# Mutating a minibinder against an MmcB-related protein

The target was a DNA repair protein MmcB-related protein from Hyphomicrobiales, possibly a single domain of it: MTASNQQDGLAAADIALEDGRQSPAALAIQRGVTRLLAQINIACLPEIVLPNHRRADLMALTDKGEIWIIEIKSGLADFQADDKWPEYLPYCDRFYFAVAPDFPSDVLPTTAGLIFADNYGAEIMRDNQQDKLPAARRQLLLRRMARIGGFRWSRLMEKTR

The starting binder had 88 residues: MITKEEVVQKAADAFRRRFKKLVKEGKKYTEEEIEELALKAAEEAMEEVKEEGEGKGGIDASDEELEEIKQKLYRAARRAMKRSLLKD

The two are predicted to dock like this:
Amino acid sequence: MTASNQQDGLAAADIALEDGRQSPAALAIQRGVTRLLAQINIACLPEIVLPNHRRADLMALTDKGEIWIIEIKSGLADFQADDKWPEYLPYCDRFYFAVAPDFPSDVLPTTAGLIFADNYGAEIMRDNQQDKLPAARRQLLLRRMARIGGFRWSRLMEKTR
Amino acid sequence: MITKEEVVQKAADAFRRRFKKLVKEGKKYTEEEIEELALKAAEEAMEEVKEEGEGKGGIDASDEELEEIKQKLYRAARRAMKRSLLKD
């Protein structure tokens, strides 16, 4: 077990992945998006806690340093219950909603990107561009992603011994 | 006037309605049939949006942009249909 005693704001709960809050539909979308991103050379991590304490469903990192946030909506009630999605916008260069083919897409804001996804893959239906991240915030987010990713890898390696 | 961004959302909704009907009917298809069905669904969804645009002063997107959206929709449709409607 790796103890985290860092001044960068990472708690043990920020690293953990086992909470069971994702529905099967949401997990299928996450898998499809992750597969798409891998195919186009974009890395991602699930369940990233941001400095404002919101938890992004997926946070992606391109080979050019762009940071994407992808919020998964598995149903209409899921979207309607979360009116705080704009709080993610200051922490990404691009923002997308990812939904299944049977999602009522007309409720989604047209100012966000859109990804159609299923368990096997995804398609970016509409791109998005937010204001460019300030350099200091980009460095903070990259460090946070790297550290969370590293700790999660270490915990996985201990479990597979 | 329908914006390019709105075209995507409207076409997705038109596809969604068609896809839900197919899933509810429960019929399974071969891979070749799915290719034809996905393309037809994408074409019909785009035509529905174009017809709506005629009543709203047009669509603020080029023919090339509309074709790109159709192709993205076709690829998404094909994948979704293979998952839900493919014969074993």

Binder helix 1 lay along target residues Asp102 to Leu108 and reached Arg126. Helix 3 covered the target's Pro101 and the stretch from Phe116 to Met125, much of it strand. All structures and binding effects here were computed, and none was measured.

Each design was compared with the baseline, meaning the best sequence up to that point. Mutated positions always belong to the binder.

## Design 1: R75Y

By the model's reckoning, R75Y made a weaker binder than the baseline. Arg75, on helix 3, had formed a salt bridge with target Glu123. Tyrosine still lay against that glutamate but had no positive charge to offer, which probably explains the loss.

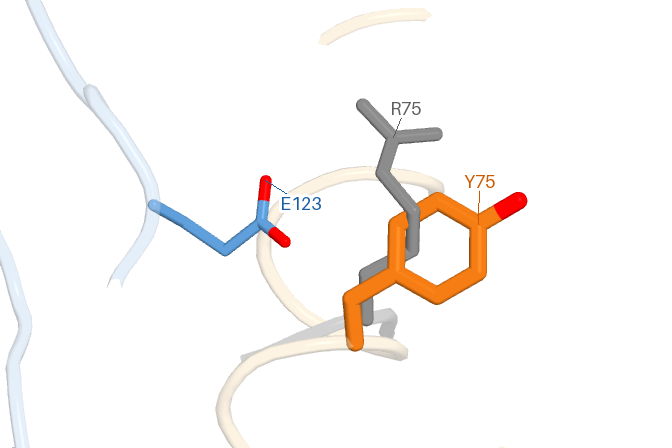
R75Y beside Glu123, with the old side chain gray, the new one orange and target residues blue. The close-ups each come from a single predicted structure, whose polar contacts are dashed; only those that persist from model to model count as bonds in the text.

## Design 2: A12N, L73M, A76N

The variant with A12N, L73M and A76N was predicted to be a far worse binder. Met73 touched target Met125 as leucine had, and Asn12 added hydrogen bonds to target Phe103 and Ser105. However, both alanines against target Phe116 had become larger and polar. Burying amides on that ring may have been costly, though no mutation was tested separately.

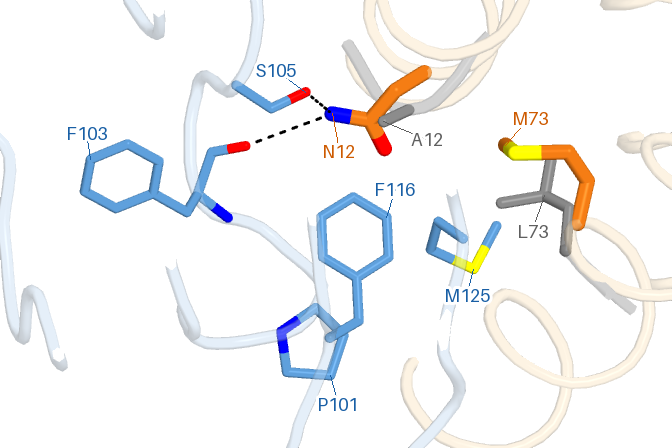
A12N and L73M with target Pro101, Phe103, Ser105, Phe116 and Met125.

## Design 3: R16I, R83W

With R16I and R83W, the binder was expected to hold the target far less tightly. Arg16 had rested on target Asp102, Phe103 and Pro104, while Arg83 only grazed Asp118 to Tyr120. The variant could not be placed reliably, leaving no new contacts to interpret.

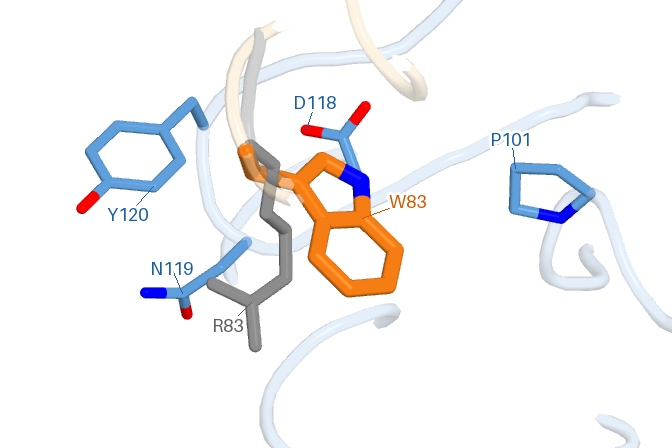
R83W, laid onto the earlier design's pose, near target Pro101, Asp118, Asn119 and Tyr120.

## Design 4: E5I, Q9L, R16A

The binder carrying E5I, Q9L and R16A showed a loss of computed affinity. Ile5 kept the backbone hydrogen bond to target Arg126 and added contact with Thr110. Leu9 could not make glutamine's hydrogen bonds to Arg126 and the target backbone at Ser105, Asp106 and Leu108, and Ala16 reached only Asp102. Either sacrifice could have outweighed the added packing.

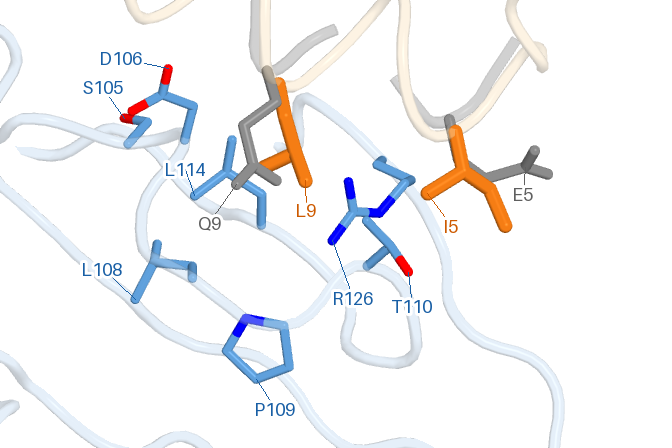
Q9L and E5I near target Ser105, Asp106, Leu108, Thr110 and Arg126.

## Design 5: V8I, R16K

Modeling suggested that V8I with R16K cost a great deal of affinity. Val8 had sat against target Met125 and Arg126, and Arg16 against the Asp102 loop. Both swaps were conservative, yet no trustworthy complex emerged, so the cause stayed unclear.

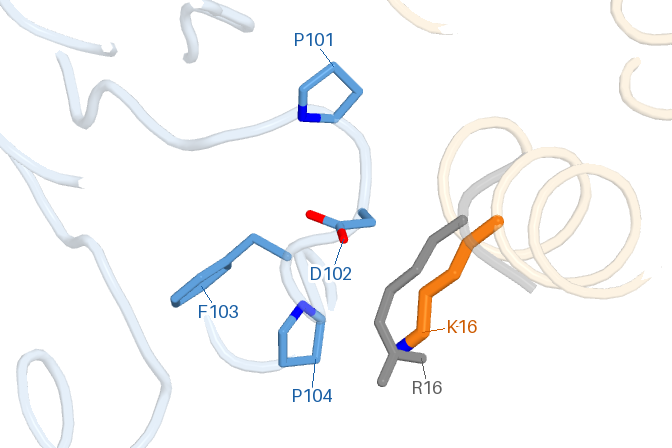
R16K beside target Pro101, Asp102, Phe103 and Pro104.

## Design 6: V23K, A76V

In the model, V23K with A76V gave a stronger binder, which became the baseline. Val23 had made no lasting target contact, whereas lysine formed a salt bridge with target Asp102. Val76 kept alanine's contact with target Phe116 and also reached Pro101 and Glu123. Both charge pairing and fuller nonpolar packing plausibly helped.

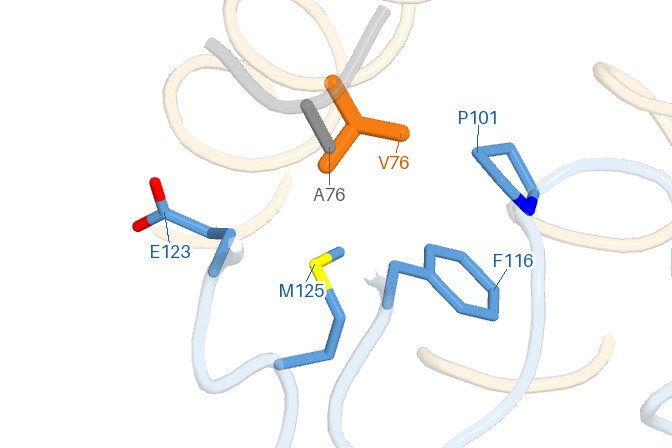
A76V among target Pro101, Phe116, Glu123 and Met125.

## Design 7: K82L

The K82L variant was predicted to be about as good a binder as the baseline and was not kept. Neither side chain at this helix 3 position engaged the target consistently, which fits the outcome.

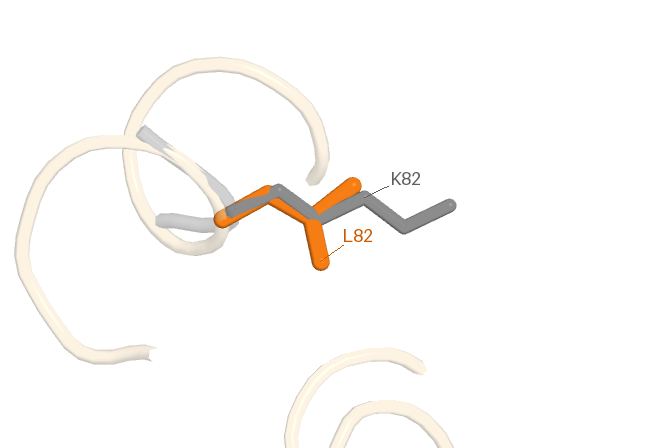
K82L, with no target residue close enough to draw.

## Design 8: Q9T, I69F, K72M

Together, Q9T, I69F and K72M were expected to make binding much looser. Thr9 still touched target Ser105 and Asp106 but made none of glutamine's hydrogen bonds. Met72 lost lysine's hydrogen bond to the target Ile124 backbone, and binder Arg79 lost its salt bridge to Asp118. Phe69, like isoleucine, only brushed target Met125. The missing polar contacts seemed the likeliest cause.

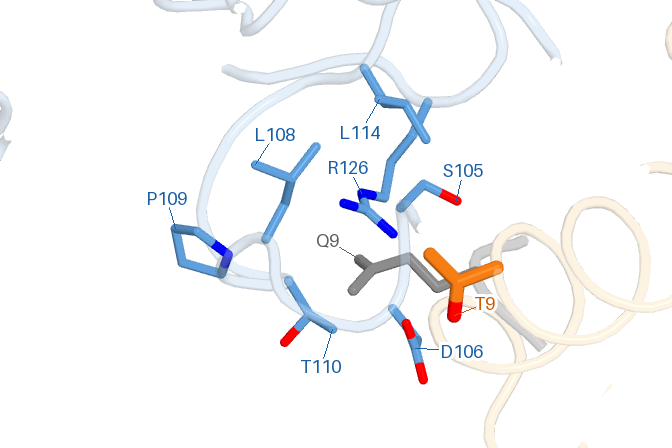
Q9T near target Ser105, Asp106, Leu108 and Arg126.

## Design 9: Q9E, K40Q, V76A

Against the baseline, Q9E, K40Q and V76A brought a large drop in predicted affinity. Glu9 lost the hydrogen bonds, probably because a carboxylate cannot donate to backbone carbonyls, and put negative charge beside target Asp106. Ala76 gave up target Pro101 and Glu123, while position 40, on helix 2, stayed off the interface. New contacts from binder Phe15 and Arg79 evidently did not compensate.

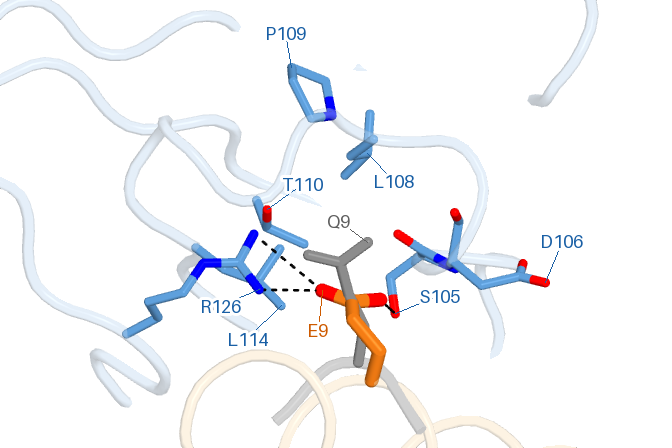
Q9E near target Ser105, Asp106, Leu108 and Arg126.

## Design 10: V8Y, I69L, L73F

Modeling indicated that V8Y, I69L and L73F sharply reduced affinity. All three original residues had lain on or near target Met125. Two new aromatic rings may have crowded that spot, but without a dependable pose this remained a guess.

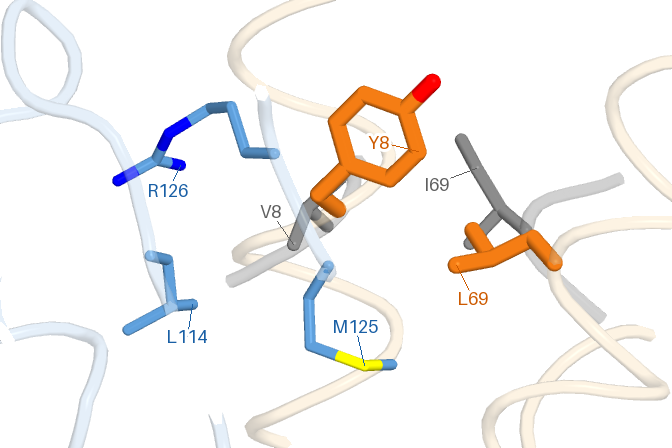
V8Y and I69L near target Leu114, Met125 and Arg126.

## Design 11: K72Q

By the model's estimate, K72Q weakened binding. Glutamine kept the hydrogen bond to the target Ile124 backbone but stopped packing against that residue, and the bridge from binder Arg79 to target Asp118 disappeared. Lysine's reach and positive charge may have suited the neighboring target Glu123 better.

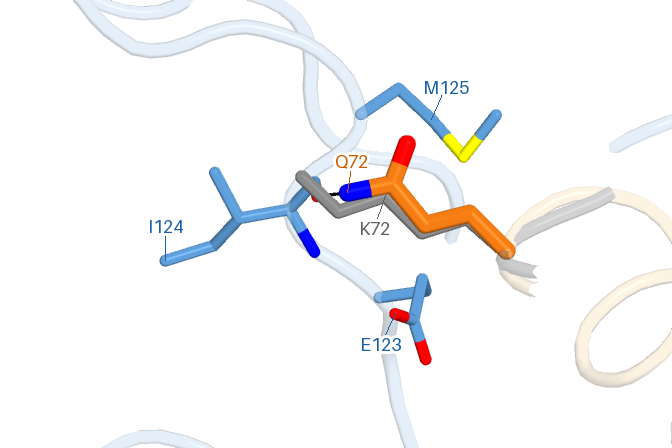
K72Q beside target Glu123, Ile124 and Met125.

## Design 12: R79E

The R79E variant was a far worse binder in the prediction. Arg79 had lain against target Asp118 and Gly121, forming a salt bridge with the aspartate. Glutamate made no sustained contact, consistent with repulsion between like charges.

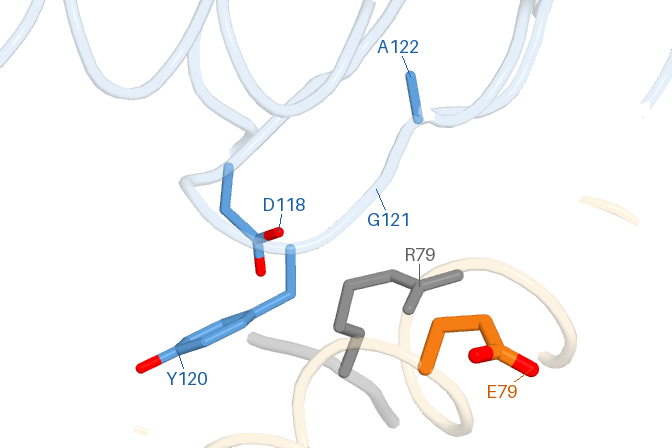
R79E near target Asp118, Tyr120, Gly121 and Ala122.

## Design 13: L73N, R83W

With L73N and R83W, the binder was expected to bind less tightly. Asn73 only skimmed target Phe116 and Met125, and Trp83 kept arginine's contact with target Tyr120 but not Asp118. Binder Arg79 gained Tyr120, while Arg16 lost Phe103 and Ala80 lost Pro101. A polar group in a greasy patch may have hurt, though tryptophan's share was unknown.

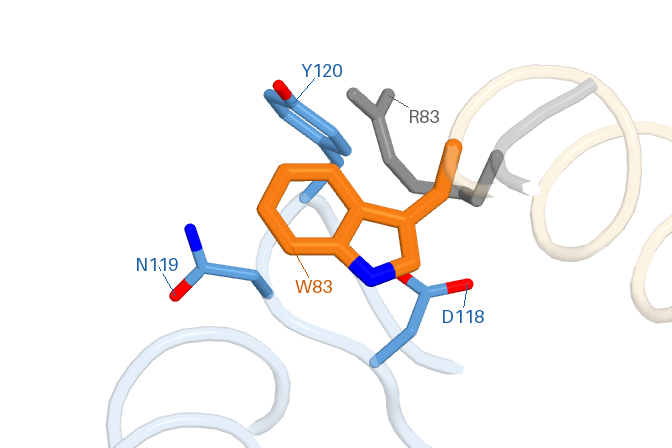
R83W near target Asp118, Asn119 and Tyr120.

## Design 14: F15W, R83V

The binder carrying F15W and R83V showed little change in computed affinity, so the baseline stood. Phe15 had hardly reached target Pro101, whereas tryptophan hydrogen-bonded to its backbone. Val83 kept target Tyr120 but lost Asp118, and binder Arg16 lost Phe103. Gains and losses may have canceled.

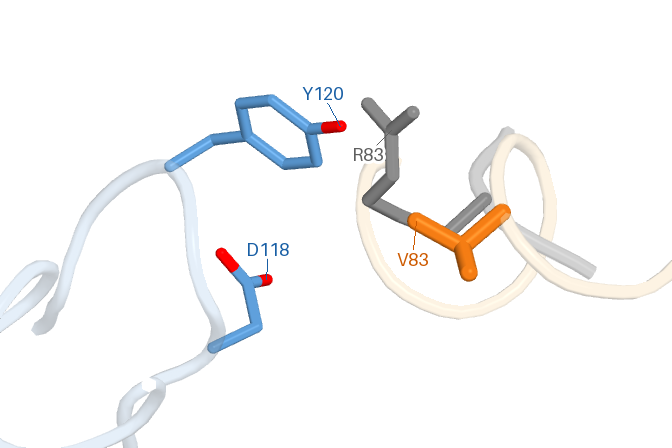
R83V beside target Asp118 and Tyr120.

## Design 15: Q9N

Modeling suggested that Q9N raised affinity, and it was carried forward. Like glutamine, asparagine hydrogen-bonded to target Arg126 and the backbone of Ser105 and Leu108, a network that leucine, threonine and glutamate had all lost. Unchanged contacts did not explain the gain, though a shorter amide might give up less flexibility on binding.

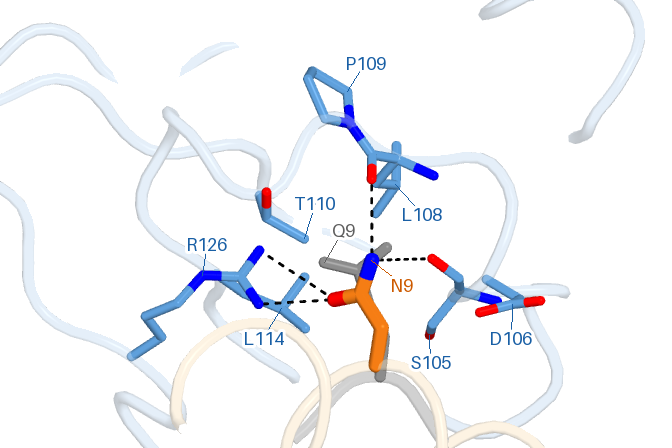
Q9N near target Ser105, Asp106, Leu108 and Arg126.

## Design 16: A12G, K20L, R83G

By the model's reckoning, A12G, K20L and R83G made a stronger binder, and all three were kept. Gly12 made less contact with target Phe116 than alanine had, Leu20 newly rested on Asp102, and Gly83 let go of Tyr120. Binder Asn9 and Asp13 gained backbone hydrogen bonds to target Ser105, and Lys10 formed a salt bridge with Asp106. Glycine at 12 may have let helix 1 settle closer, but no mutation could be credited alone.

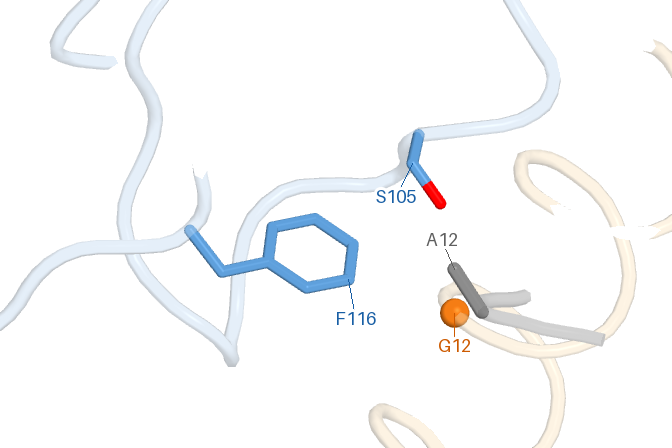
A12G beside target Ser105 and Phe116.

## The final binder

Design 16 was the best overall, with a confidently modeled interface and far better predicted binding than the start. It carried Q9N, A12G, K20L, V23K, A76V and R83G.

Final sequence: MITKEEVVNKAGDAFRRRFLKLKKEGKKYTEEEIEELALKAAEEAMEEVKEEGEGKGGIDASDEELEEIKQKLYRVARRAMKGSLLKD

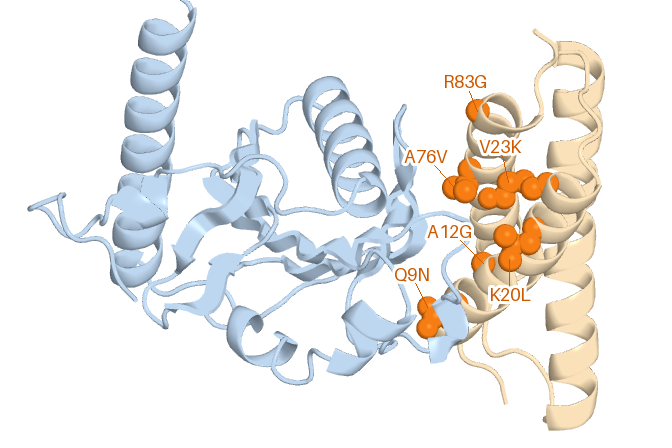
The final complex, with the target pale blue, the binder pale orange and side chains that differ from the start as orange spheres.

## What this target wants

The predictions favored positive side chains facing the target's acidic residues. Single mutations supported binder Arg79 at Asp118 and binder Arg75 and Lys72 near Glu123. Lys23 at target Asp102 and Lys10 at target Asp106 fit the same pattern.

Binder position 9 did best with a neutral amide, especially asparagine, bonding to target Ser105, Leu108 and Arg126. Around target Pro101, Phe116 and Met125, the models favored modest nonpolar residues: binder Val8, Leu73, Val76 and Ala80, with glycine at 12. Binder Arg16 looked worth keeping on the Asp102 loop, although it was only replaced in combinations.

The predictions argued against acids at binder positions 9 and 79 and, more tentatively, against asparagines facing target Phe116 or aromatic rings at 8 and 73. Binder position 82 appeared tolerant, and 83 did not need a target contact.